# Antibody variants against a Clostridiaceae TOBE domain-containing protein

The surface covered by the binder, on a TOBE domain-containing protein from Clostridiaceae, consisted of strands and adjoining loops. Aliphatic side chains and a tryptophan lay there among lysines and acidic residues.

Target sequence: MKILIDRVINAEEDIFIEFSTDFGVGRAVWNGNRNPETSKEYNVELDITDVLSWGKDVILSKEKQYGITLKEEDVLITGVLEKIYEDGIVDLRFGNSILQLEIEGDDLPMGKYVEVKADSLEVYDANY

Starting antibody Fv: VH: EVTLKESGPALVKPTQTLTLTCTFSGFSYGLPSEDVGWIRQPPGKALEWLANIYFDDSKVYNPSLKNRLTISKDTSKNQVVLTMTNMDPVDTATYYCARDDMGPLDVWGQGTMVTVSS VL: DIQMTQSPSSLSASVGDRVTITCLASEDVTMILAWYQQKPGKAPKLLIYANKTLQSGVPSRFSGSGSGTDYTLTISSLQPEDFATYYCQQSVEDPYTFGGGTKVEIK

The two are predicted to dock like this:
């Protein structure tokens, strides 16, 4: 997906970015090989490496539209659960992009809008 | 670390408007970042959810009461305010504010008893 | 609106007993269900959310089970501090709704 970097925050071992998308504003760890630059657009992949729990970190969304927003240190992402694989990985549709999530829980509602609360979002440079 | 405290009148006459405040303390990012709900409980009866106000200032009301309820944030005082119009004796209850954590109400105030009587 | 029906409305039990409380939803709540404990004159306290996840500081004798519309709170060995009223709650849709409560009394 395409993002606009609004702010770069250098921490001890990590580079954090605040970024804009068509669906709102996010925050993530930058995992590109080059330094990210403010006011530049990048093609990226989003990832959440934490194991999420249905009903705690992921719930049915009351909104039927894609969204990303900040709440304190957390990132809230609204998308559609599109596919579950045999290993338990789940595709979250977010606009034209997919986030592959690990969600613990039974009978996940495929085809429905969900809200995901993550305390850590990662961004990878999708420059292939 | 977050604590909530309700305040308001203990006695209200029928037809009057009730105003309750929920005061936050111990928060990391301030009141604008919190999701807050109001719940009431008539003496000896079950809990009834009234309204929520979210971190983005969106508001949701119990449909059975929506024409009587208004919820707002007063960020200068770290307060959430609930207003309920046209009070009736059946509205006699303990009123709670609580933090909403994506559905579960994980931090509650102590509650304030409101009696509606002539 | 989703109706939450608890059973029993009250029960008497002794310390050490296994206690089960049932919560029936009128519609599938997809495990988005919480349990609260309330003692007289006090606010409710969250015990369990997402049906099975214990809130921090809640003893492991409390557990949640079930799915769809049928949910159960279990206290594996009742303690003196567990005599209270228990409520289930759904938050899958607005309005949030609570069960009618189950009062656990000392036998």

Residues were numbered sequentially along each chain, not by an antibody scheme. Nothing was measured in the laboratory: all structures and effects were computed predictions. Each round edited the parent sequence, meaning the best design up to that point.

## The CDR3 loops and CDR-H1

In round 1, heavy M102R gave a predicted gain and entered the parent sequence. The starting design could not be placed reliably on the target, so the methionine had no contacts to compare. The new CDR-H3 arginine hydrogen-bonded to the backbone of target K56, D57 and E115, formed a salt bridge with E115, and lay against I59 and K117. These interactions apparently outweighed the nearby positive charge of target K117.

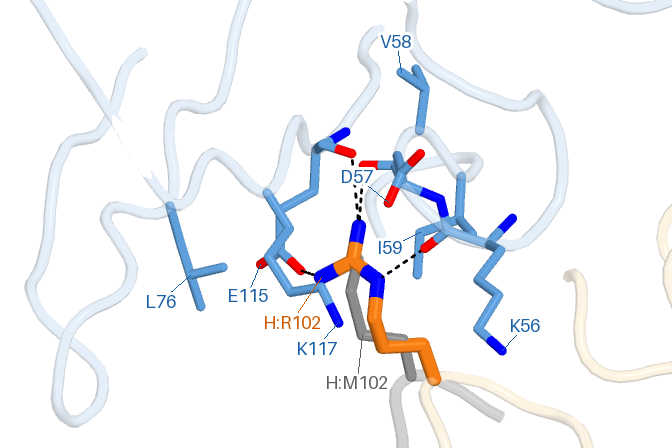
Heavy M102R is shown with the old side chain in gray, the new one in orange, and target residues including K56, D57, I59, E115 and K117 in blue. Only one of the repeated predictions is pictured each time, with dashes for its possible hydrogen bonds; the text counts only contacts that most of the models share.

Light Y96W, in round 2, was computed to be about neutral and was not kept. The CDR-L3 tyrosine had hydrogen-bonded to target K62, whereas tryptophan made no lasting contact, and light D94 also stopped packing against that lysine. The hydrogen bond therefore seemed dispensable.

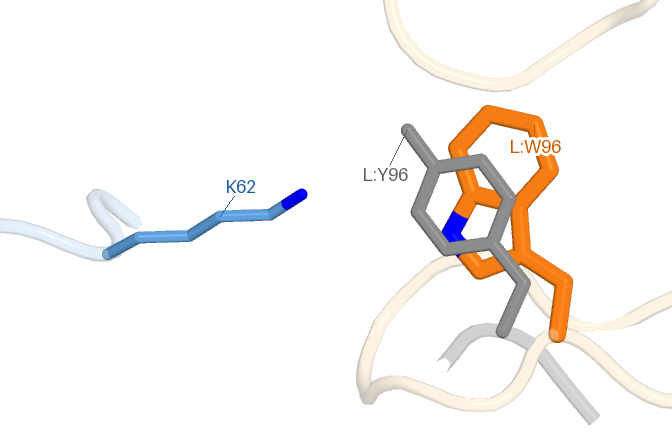
Light Y96W is shown beside target K62.

Round 3 tested heavy S33G, a large predicted loss. The CDR-H1 serine had rested against target E72, and the glycine variant had no dependable binding mode. Removing the side chain may have both sacrificed that contact and loosened the loop.

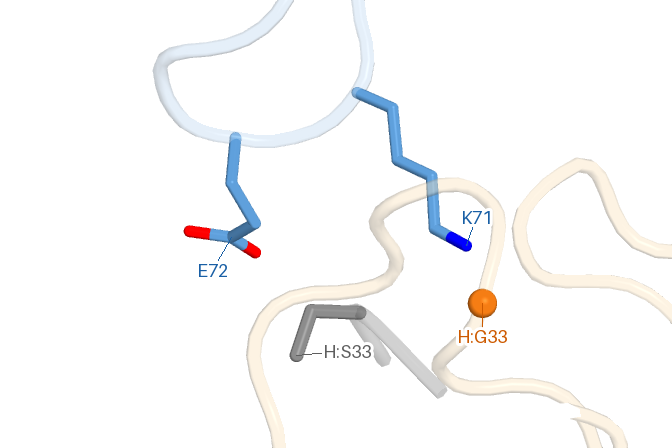
Heavy S33G is overlaid on the parent's pose near target K71 and E72.

At the same position, heavy S33D left the prediction essentially unchanged in round 4, and serine stayed. Aspartate still touched target E72 despite their like charges. Heavy F55 gained contact with target T69, while heavy Y29 lost its hydrogen bond to target E73. Together with the glycine result, this suggested that having a small side chain here mattered more than its charge.

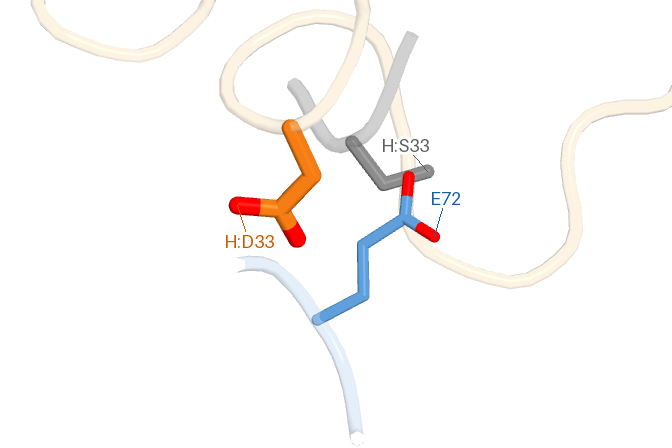
Heavy S33D is shown next to target E72.

Heavy R102K was computed to be strongly unfavorable in round 5. Although the charge was preserved, the arginine's contacts gave way to an uncertain placement of the whole antibody. The site probably required the flat guanidinium group, which can donate hydrogen bonds across a wider span than lysine's amine.

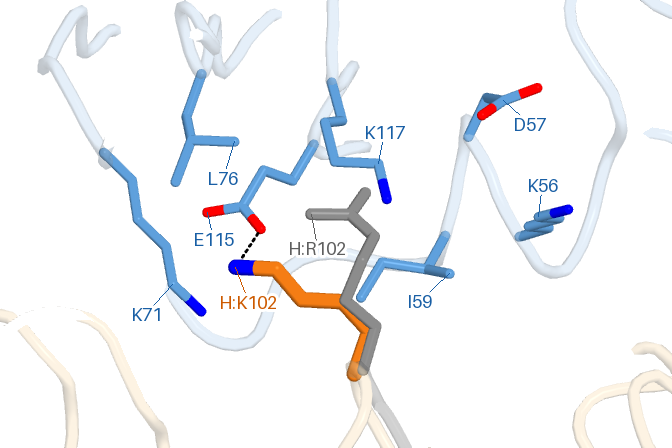
Heavy R102K is shown among target residues including K56, D57, I59, E115 and K117.

In round 6, light Y96R produced a predicted loss. Like tryptophan, arginine gave up the hydrogen bond to target K62 and found no stable partner. New contacts elsewhere, including a salt bridge from heavy D101 to target K56, came with the loss of those from light T30 to target W54 and light A50 to target G55. Since tryptophan had been tolerated, a positive charge near target K62 was a likelier cause than the missing bond.

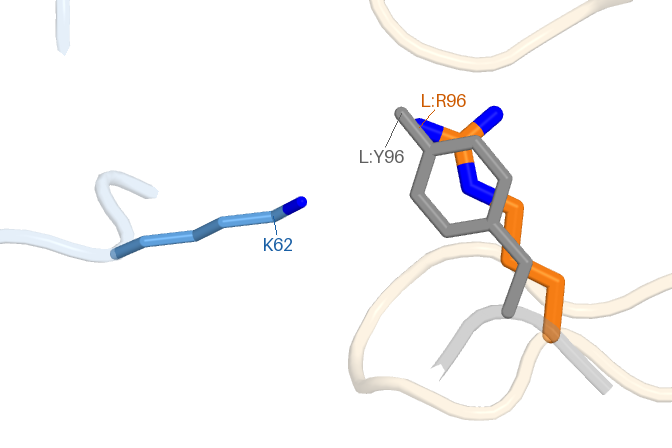
Light Y96R is shown with target K62.

Heavy D35W brought a large predicted loss in round 7. The CDR-H1 aspartate had formed a salt bridge with target K71, and with tryptophan no reliable complex was modelled. Lost charge pairing, added bulk or both could have been responsible.

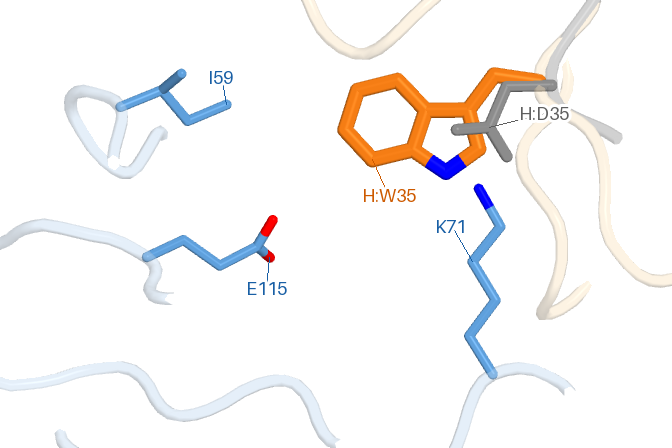
Heavy D35W is superimposed on the parent's pose with target I59, K71 and E115.

Round 8, heavy Y29L, was computed to be highly unfavorable. Tyrosine had lain against target E72 and hydrogen-bonded to E73, while the leucine variant could not be positioned with confidence. A purely nonpolar side chain may have been a poor match for this acidic loop.

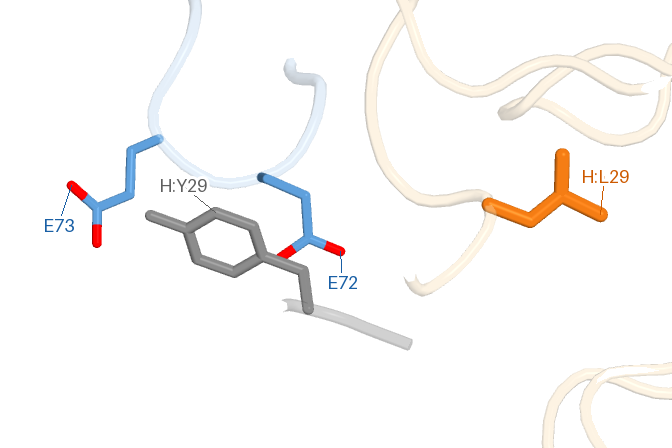
Heavy Y29L is laid onto the parent's pose beside target E72 and E73.

## The light-chain loops and the target's acidic loop

Light I32R registered a predicted loss in round 9. The CDR-L1 isoleucine had contacted target W54, whereas arginine lay against target L60 and hydrogen-bonded to its backbone. Among other shifts, light T30 lost its backbone hydrogen bond to target W54, and light D94 its packing against target K62. The long, charged side chain may have unsettled its neighbors.

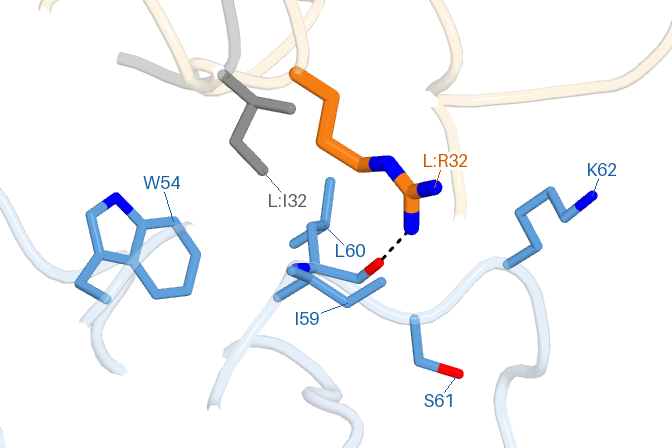
Light I32R is shown with target W54, I59, L60, S61 and K62.

In round 10, light I32Q was computed to be favorable and joined heavy M102R in the parent sequence. Glutamine hydrogen-bonded to the backbone of target L60 and packed against I59. Light M31 took over the contact with target W54, and light Y96 lost its bond to target K62. Because arginine had reached the same backbone, glutamine's advantage plausibly lay in doing so with a shorter, neutral side chain.

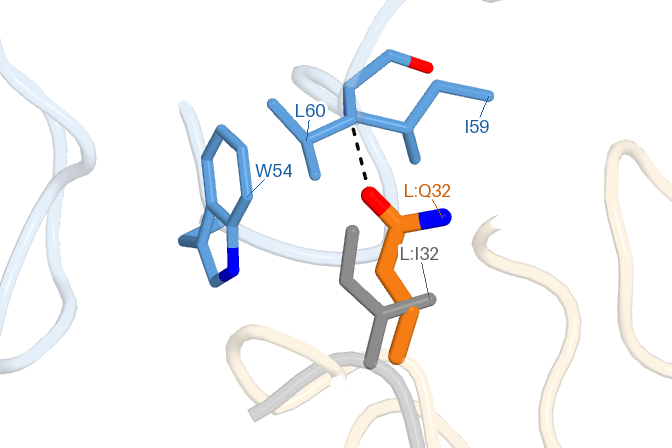
Light I32Q is shown beside target W54, I59 and L60.

Light S91I gave a predicted loss in round 11. Both side chains at this CDR-L3 position only grazed target K62, so direct contacts did not explain the result. The branched residue may have shifted the interface: light T30, M31 and A50 lost packing against target L60, W54 and G55, respectively, while the heavy chain gained polar contacts with target K56 and K71.

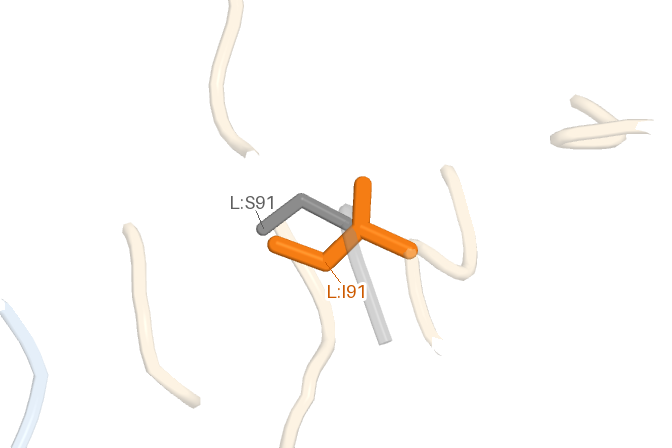
Light S91I is shown with no target residue near enough to draw.

Round 12 introduced heavy Y29E, with little predicted effect, and tyrosine was retained. Glutamate kept neither of the contacts with target E72 and E73, while light Y96 regained its bond to target K62. Those tyrosine contacts were thus not essential in this parent. Polarity might explain why glutamate fared better than leucine, although the two were tested in different parent sequences.

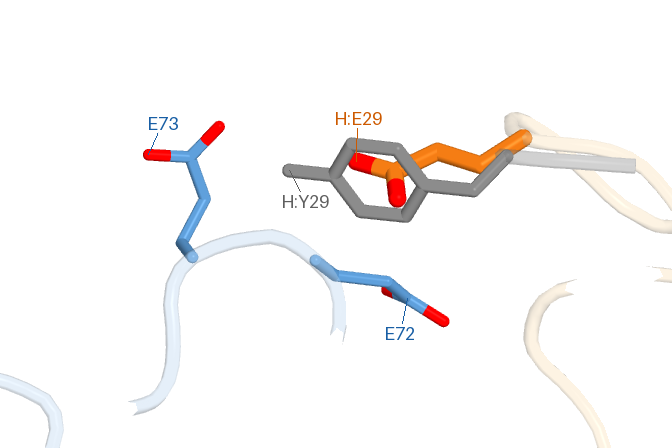
Heavy Y29E is shown near target E72 and E73.

Light A50Y, in round 13, was computed to be unfavorable. The CDR-L2 alanine had sat against target G55, and tyrosine additionally reached I59. Light Y96 recovered its bond to target K62, but light Q32 lost its own contact with target I59, and light T30 and M31 lost theirs with target W54. The ring appeared to crowd CDR-L1.

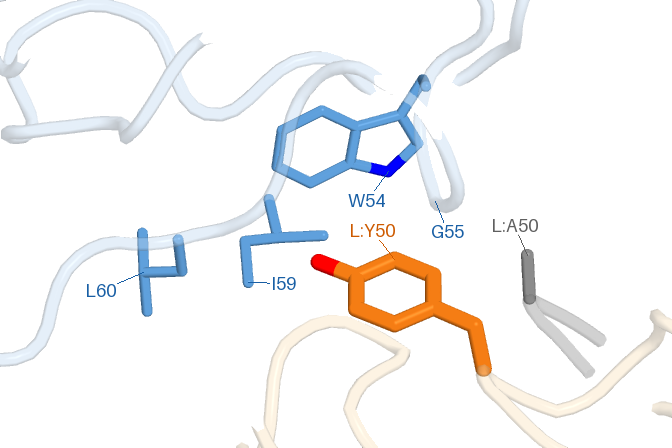
Light A50Y is shown with target W54, G55, I59 and L60.

For light D94Q, round 14 returned a predicted loss. Glutamine still lay against target K62 but lacked the aspartate's salt bridge, which suggested that the charge mattered. Light T30 and M31 also lost packing against target L60 and W54, respectively.

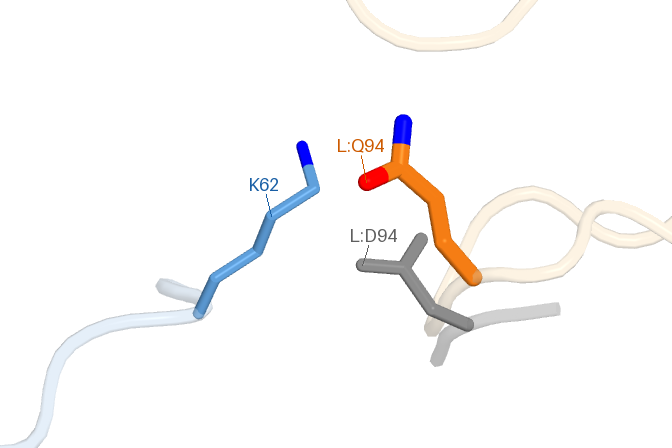
Light D94Q is shown next to target K62.

In round 15, light T30Y yielded a predicted gain and was carried into the parent sequence. Tyrosine kept the threonine's backbone hydrogen bond to target W54 and its contact with L60, and extended to P109 and K112. Heavy F55 gained contact with target T69, while light M31 left target W54. The ring probably helped by covering nonpolar surface beyond threonine's reach.

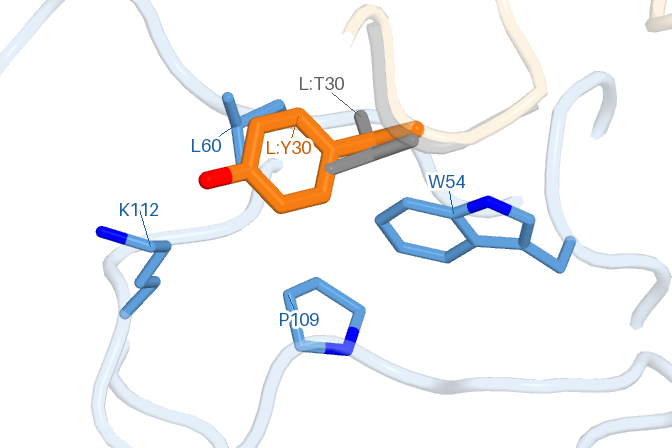
Light T30Y is shown among target W54, L60, P109 and K112.

Light N51G made no appreciable computed difference in round 16 and was not adopted. In keeping with this, neither residue at this CDR-L2 position consistently touched the target.

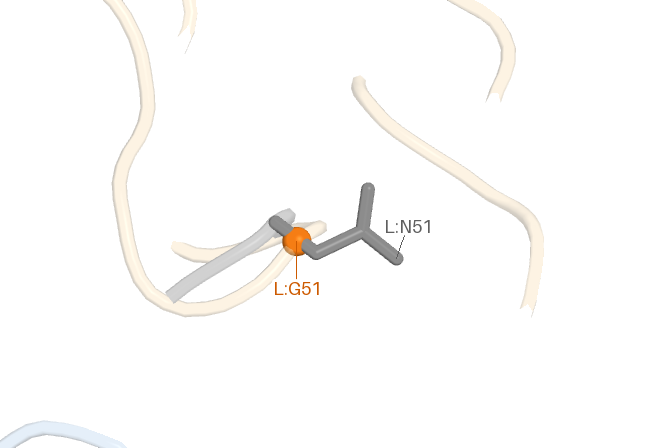
Light N51G is shown without target residues, none being close enough to draw.

## The whole interface

The best design of the series carried heavy M102R + light I32Q + light T30Y. It showed a large predicted gain over the start, and its interface was modelled with confidence.

Final sequence: VH: EVTLKESGPALVKPTQTLTLTCTFSGFSYGLPSEDVGWIRQPPGKALEWLANIYFDDSKVYNPSLKNRLTISKDTSKNQVVLTMTNMDPVDTATYYCARDDRGPLDVWGQGTMVTVSS VL: DIQMTQSPSSLSASVGDRVTITCLASEDVYMQLAWYQQKPGKAPKLLIYANKTLQSGVPSRFSGSGSGTDYTLTISSLQPEDFATYYCQQSVEDPYTFGGGTKVEIK

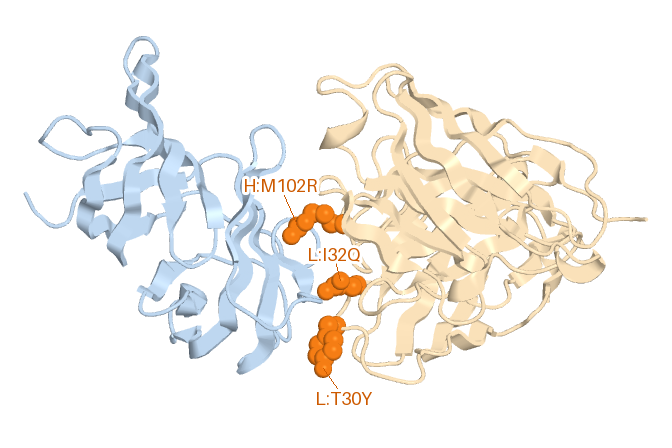
The whole final complex is shown with the target in pale blue, the binder in pale orange, and side chains that differ from the start as orange spheres.

On the heavy chain, the predictions favored arginine at 102, engaging target E115 and the backbone at K56 and D57. They also favored aspartate at 35 opposite target K71, a small polar residue at 33 against target E72, and tyrosine or glutamate at 29. Heavy F55 covered target T69, K71 and L76 but was never varied.

On the light chain, they favored tyrosine at 30 across target L60, P109 and K112, neutral glutamine at 32 bonded to the target L60 backbone, and aspartate at 94 paired with target K62. Light 50 and 91 did best with small side chains.

The choices to avoid, according to the predictions, were lysine at heavy 102, tryptophan at heavy 35, glycine at heavy 33, leucine at heavy 29, arginine at light 32 or 96, added bulk at light 50 or 91, and removal of the charge at light 94.